# Fitting an antibody to the charged face of a PadR protein

How does an antibody hold a surface where acids and bases sit side by side, with only small nonpolar patches between them? Covering a charge strips away its water, so shape and polar partners must repay the cost. That was the problem posed by our target, a PadR family transcriptional regulator. All structures and binding effects here were computed, and none were measured.

Target: MQDKILRRLFLGFIQIHILHHAKEEPFYGSWMMQELEHHGYEISAGTLYPILHNMEKNGLLTVENQVEDGKMKKYYSITKEGCLVLNEAKIKIRQLIDELL

Starting antibody Fv: VH: QVQLQQSGPRLVRPSQTLSLTCAISGDSISNIFDFWSWIRQSPSRGLEWLGRTRYEAGWSNDYAVSVKSRITVNPDTSRNQFTLQLNSVTPEDTALYYCARKIVVASYGNLPREEYWGQGTLVTVSS VL: QSALTQPASVSGSPGQSITISCTGTSSDVINRGLVNWYQQHPDKAPKVLLYEISGRASGVSSRFSGSKSGNTASLTISGLQAEDQADYHCSSKASNNRYVFGGGTKLTVL

In silico complex, binder last:
Amino acid sequence: MQDKILRRLFLGFIQIHILHHAKEEPFYGSWMMQELEHHGYEISAGTLYPILHNMEKNGLLTVENQVEDGKMKKYYSITKEGCLVLNEAKIKIRQLIDELL
Amino acid sequence: QVQLQQSGPRLVRPSQTLSLTCAISGDSISNIFDFWSWIRQSPSRGLEWLGRTRYEAGWSNDYAVSVKSRITVNPDTSRNQFTLQLNSVTPEDTALYYCARKIVVASYGNLPREEYWGQGTLVTVSS
Amino acid sequence: QSALTQPASVSGSPGQSITISCTGTSSDVINRGLVNWYQQHPDKAPKVLLYEISGRASGVSSRFSGSKSGNTASLTISGLQAEDQADYHCSSKASNNRYVFGGGTKLTVL
């Protein structure tokens, strides 16, 4: 099986995970790294942070910088457009589940 | 302006089901930008989050571990309201019950900062 | 364990600064979730005072500020006034999409 093909598919699933968690509560990047590893995804910081940045640039996430313990942390949260994308993705996931399972 | 109006009985006998209603005006309960929650408050336990419902490709719920075997939160889109059902109540369920709306969508460049609470309903569980 | 611990009471005189702590039993509760602070006067519903550690709700005085260090979030009230006498609650997200409140802190203005 092509590792390249699976990686592309899982990068798509990772973006859905990111939107879900951004809707549940704002998060910072290292928290998301741990959460994705908990779900069995193999993703590096060098891959995750560009994804978060691109999702912000595309208007799906917004970011606020906060200083905590003398350190700058970026907190990501979902936008209205991000909510719409997540809702459409979940509709498609339900349709896929209904067809395959 | 969104308002949450609570209603329901104020006295419930032990072993029965406590049922409360939160009616929403000014916005639809089925909008995908909000979480709809129940919280209670008692002198012995303070504030206690009980659970929530949300609409996102269908309705889904999350419940506090302490009550998850007894609780149901039911949305009713036709009446634009959501209900709390708590089965098999005891005097320890005596509390002031609140419903709440949490807006989970951020403003540009900011984190979400809006939350609205109902007026509260004091429910006494006694025989 | 996702419990949040607050002191039961604090007191201060008008014009002083006071701090109310909110400590998680796990650093994930405070570090993963942002902490909200609520003010509750007698016979009234709680009102959101601070969102996301330090963000003030609309109309909240700059005398109220928040911070976080380790697994402890802190609410600071400077220039204490009589109307600040109230109960103060913290909240944070627990694991599995659940939410928790601290036990509450009664502030007495002397």

HC and LC mark the antibody's heavy and light chains, unprefixed residues belong to the target, and numbering is sequential along each chain. Each design added two substitutions to the parent sequence, meaning the best so far, so neither could be judged alone.

## The heavy-chain loops and the target helices

The first design, HC A57W with HC N110P, came out far behind in the prediction. HC A57 had nestled against K90 and I91, its backbone hydrogen bonding to N87 and R94, while HC N110 only grazed T62 and E64. No reliable complex emerged; tryptophan may have crowded the helix, or proline distorted its own loop.

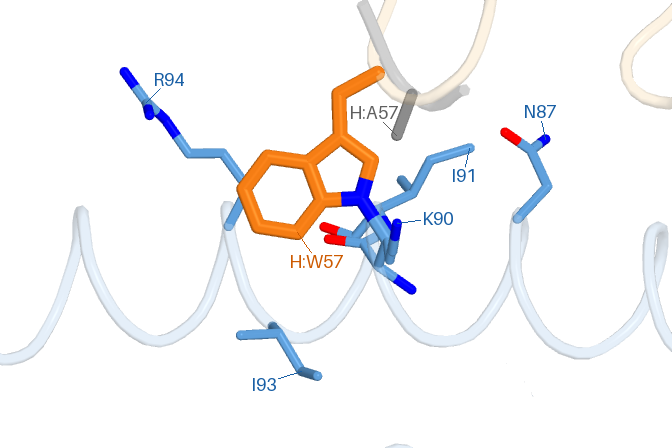
HC A57W near N87, K90, I91 and R94, with the old side chain gray, the new one orange and target residues blue. Dashes in these pictures mark polar contacts in a single prediction; the text follows the consensus of the predictions, so the two can differ.

With HC R52H and HC Y55L, predicted affinity decreased sharply. HC R52 had formed a salt bridge with E24, and HC Y55 had brushed K23. The new pose was uncertain, but a shorter, mostly neutral histidine would hardly replace that bridge.

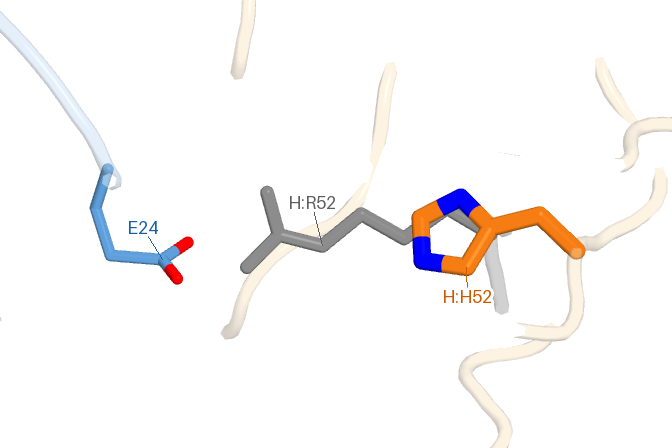
HC R52H beside target E24.

HC V104Y and LC G33V greatly diminished predicted binding. HC V104 had rested on K23, and LC G33 scarcely reached E25. Both substitutions added bulk, which suggested crowding, though no dependable structure showed it.

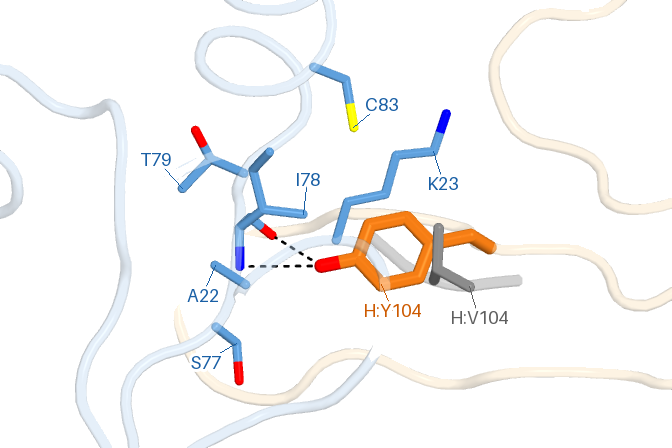
HC V104Y with K23, I78, T79 and C83.

Pairing HC V105F with LC E52H put the design behind in the prediction. Phenylalanine kept valine's contacts with K80 and C83 but lost T79, while LC H52 traded a backbone hydrogen bond to Q66 for packing against P26. HC I32 also let go of K23, C83 and L84, perhaps displaced by the phenylalanine ring.

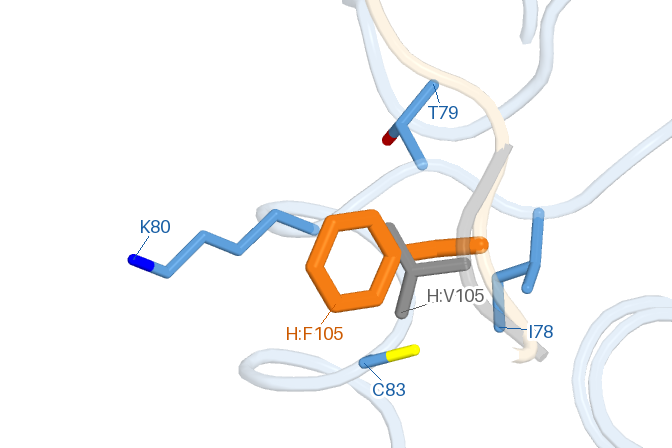
HC V105F near T79, K80 and C83.

Next came HC E56R and LC L34P, and predicted affinity decreased steeply. HC E56 had bridged K23 and K90, which arginine would be expected to repel. LC L34 had lain against P26 and Y75 with a backbone hydrogen bond to E25, an arrangement proline could disrupt. The antibody could not be placed with confidence.

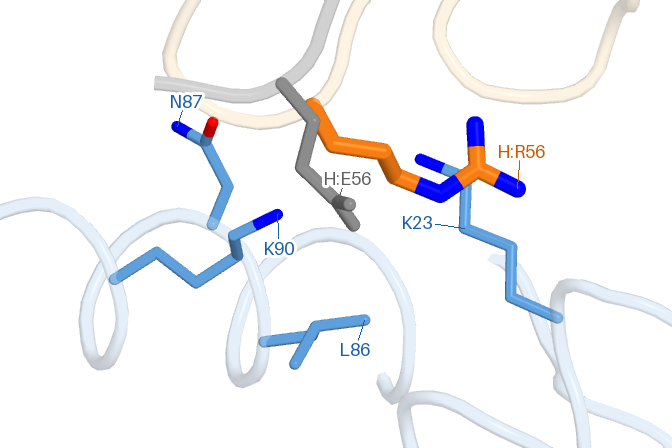
HC E56R overlaid on the parent's pose, near K23 and K90.

## CDR-H3 and the light-chain side

The design carrying HC N110R and LC S54K fell far behind in the prediction. The original residues had only skimmed the target, HC N110 at T62 and E64, LC S54 at Q66. With no trustworthy new pose, those faint contacts left the loss unexplained.

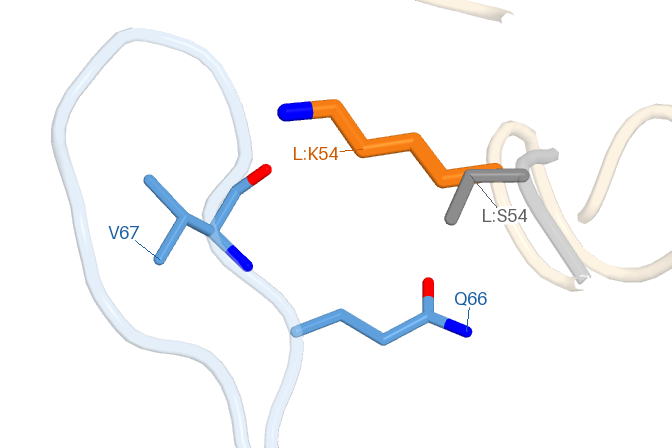
LC S54K overlaid on the parent's pose, beside Q66 and V67.

HC V104D with LC I53A strongly diminished modelled binding, and the complex was poorly defined. Aspartate replaced valine's nonpolar contact with K23 by a negative charge near E24 and E25, a plausible source of repulsion. LC I53 had made only glancing contact with Q66 and E68.

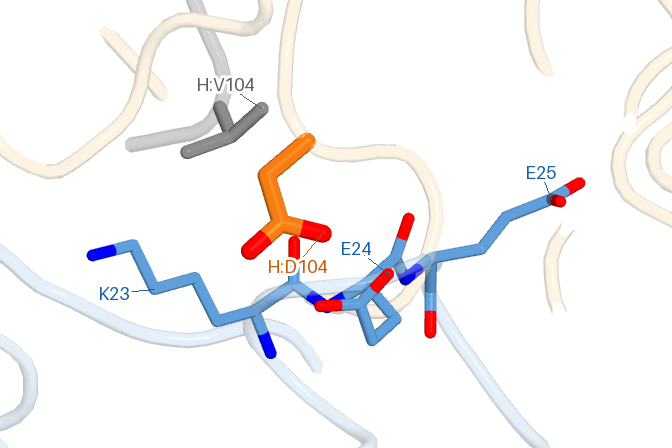
HC V104D overlaid on the parent's pose, near K23, E24 and E25.

After HC V105M and LC L34F, predicted affinity was essentially unchanged, and the parent sequence stayed. Methionine retained K80 but lost T79 and C83. Phenylalanine lay against E25 and P26, giving up Y75 and the backbone hydrogen bond. A new salt bridge from HC K102 and a hydrogen bond from LC Y99, both to E25, may have compensated.

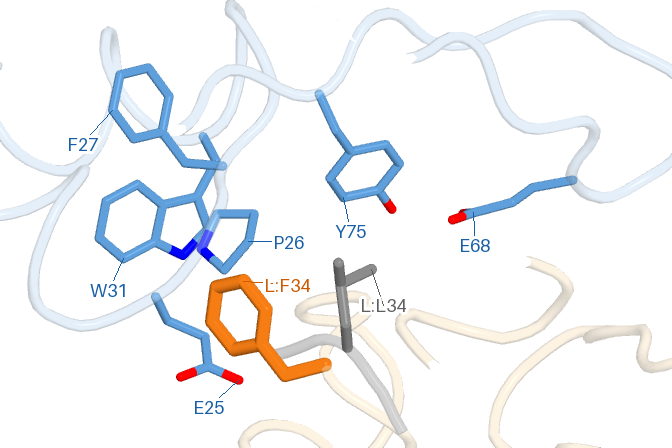
LC L34F among E25, P26, W31 and Y75.

Combining HC F35I and HC G109K brought a large decrease in predicted affinity. HC F35 had covered K23 and E24, and the backbone of HC G109 had hydrogen bonded to T62. Losing the flat ring or glycine's flexibility might explain why no convincing pose appeared.

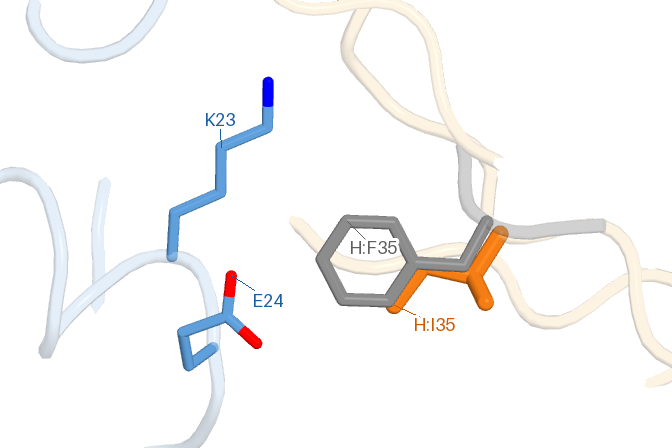
HC F35I overlaid on the parent's pose, beside K23 and E24.

## Around glutamates E24, E25 and E64

HC S107D with LC K93F came out far ahead in the prediction and became the parent sequence. LC K93 had touched E25 without a salt bridge; phenylalanine spread across both E24 and E25, plausibly using their nonpolar stems. HC D107 found no steady partner, where serine had grazed T62.

Elsewhere, HC K102 gained a salt bridge to E25, and hydrogen bonds joined LC N31 to W31 and LC R32 to the H21 backbone. HC L111 released P26, E64 and Y75, so the gain may have reflected a broader resettling.

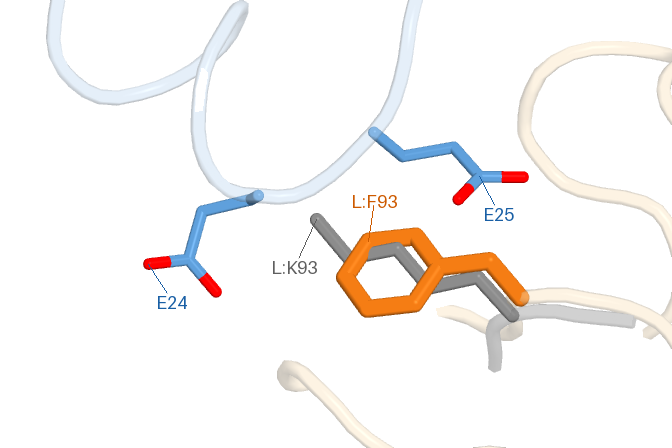
LC K93F beside E24 and E25.

On that background, HC R54Y and LC G55K boosted predicted binding, and both were carried forward. Tyrosine gave up arginine's salt bridge to E24 and made no lasting contact. LC K55, however, paired with E64, where glycine had offered no steady interaction. That new charge pair may have outweighed the old one.

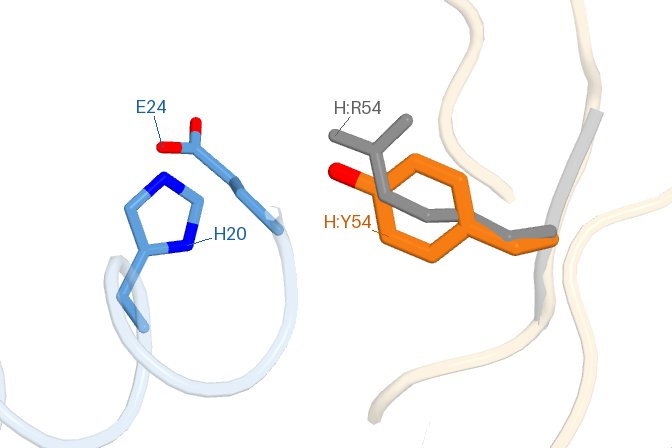
HC R54Y with H20 and E24.

## CDR-H2 and the helix bearing K90

Predicted affinity for HC A57W with HC K102Y decreased drastically, and no reliable pose remained. Tyrosine could not preserve lysine's salt bridge to E25, while tryptophan again put bulk where alanine had fitted against K90 and I91. Either could have been responsible.

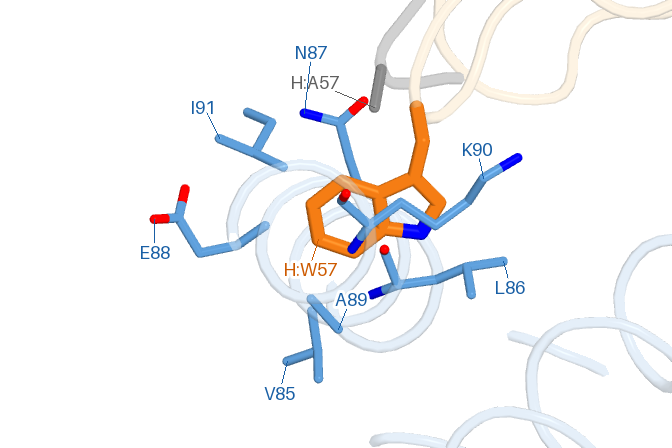
HC A57W overlaid on the parent's pose, near N87, K90 and I91.

HC E56Q and LC N31G ran level with the parent sequence in the prediction and were not kept. Glutamine exchanged salt bridges with K23 and K90 for hydrogen bonds to K23, N87 and the C83 backbone, apparently a fair trade. Glycine lost asparagine's hydrogen bonding to W31.

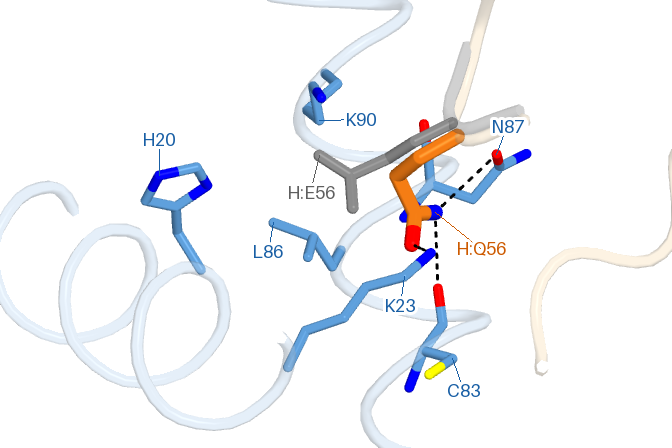
HC E56Q among K23, C83, N87 and K90.

Together, HC A57L and HC V104W diminished predicted binding severely. Leucine still lay against the helix, but the backbone hydrogen bonds to N87 and R94 disappeared. Tryptophan extended valine's K23 contact to E24 and E25, while HC F35 lost E24 and HC K102 lost its salt bridge. The larger residues seemed to displace more useful contacts than they added.

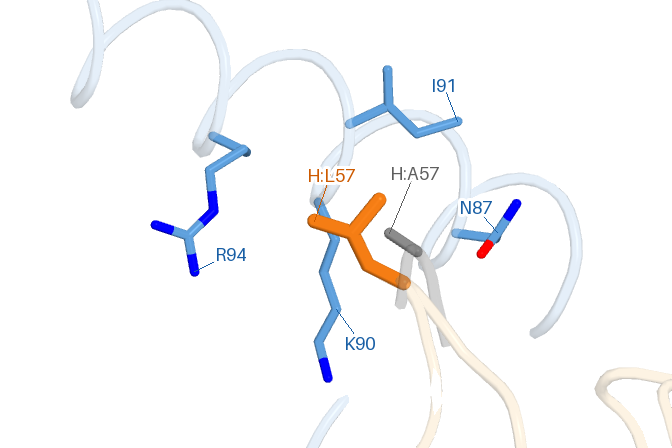
HC A57L with N87, K90, I91 and R94.

HC F33Y plus HC R52D landed far behind in the prediction, without a credible pose. HC R52 now scarcely reached E24, so repulsion from the new aspartate was likelier than a lost bridge. Tyrosine's hydroxyl may also have disturbed the fit of HC F33 against K80 and C83.

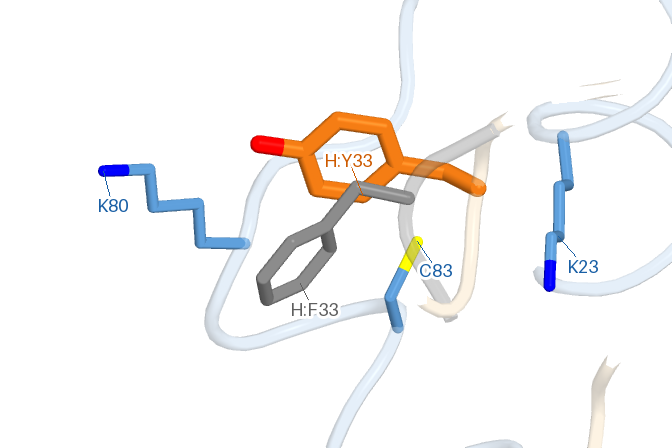
HC F33Y overlaid on the parent's pose, near K23, K80 and C83.

## CDR-H1 and the patch around C83

With HC F35S and HC V105S, predicted affinity decreased. HC S35 no longer reached K23 or E24, and HC S105 kept only K80. HC R113 also lost E64 and S77. Small polar serines probably left too much surface uncovered.

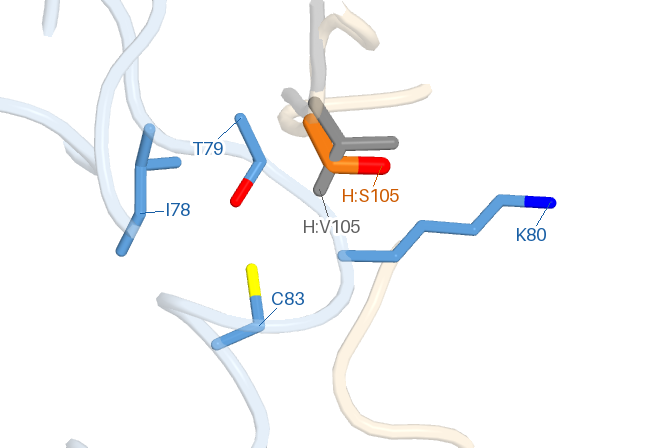
HC V105S near T79, K80 and C83.

HC I32N and LC N31F left predicted binding about the same, so the parent sequence stood. Their backbone hydrogen bonds, to K23 and W31 respectively, survived. Asparagine lost C83 and L84, and HC R113 lost its E64 bridge, but new packing of HC F33 on L84 and LC F31 on W31 may have offset this.

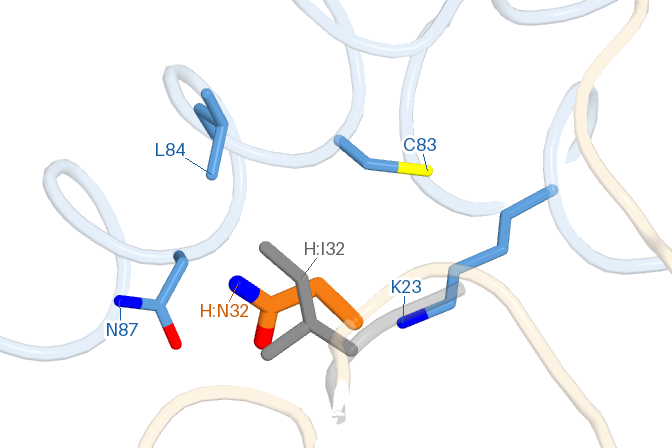
HC I32N with K23, C83, L84 and N87.

## The whole interface

The best design carried HC R54Y, HC S107D, LC G55K and LC K93F, and came out far ahead of the start in the prediction. In its confidently modelled interface, HC D107 had settled against T79 and K80.

Final sequence: VH: QVQLQQSGPRLVRPSQTLSLTCAISGDSISNIFDFWSWIRQSPSRGLEWLGRTYYEAGWSNDYAVSVKSRITVNPDTSRNQFTLQLNSVTPEDTALYYCARKIVVADYGNLPREEYWGQGTLVTVSS VL: QSALTQPASVSGSPGQSITISCTGTSSDVINRGLVNWYQQHPDKAPKVLLYEISKRASGVSSRFSGSKSGNTASLTISGLQAEDQADYHCSSFASNNRYVFGGGTKLTVL

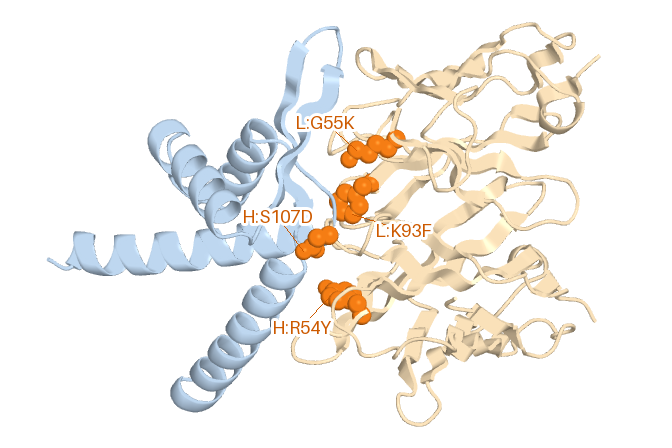
The final complex, with the target pale blue, the antibody pale orange and side chains that differ from the start as orange spheres.

So what did this target want? The predictions favored aromatic rings over the K23 to E25 stretch, from HC F35 and LC F93, and nonpolar cover around C83, from HC I32, HC F33 and HC V105. They also favored positive partners for the acids: HC K102 for E25, and LC K55 and HC R113 for E64. Between K23 and K90, HC position 56 accommodated glutamate or glutamine, while LC position 31 tolerated very different side chains.

Although paired substitutions left individual blame uncertain, the predictions argued against acids at HC positions 52 and 104, arginine at HC position 56, and shrinking nonpolar contacts to serine. They consistently favored keeping HC A57 and HC V104 compact, since every design that enlarged either came out far behind.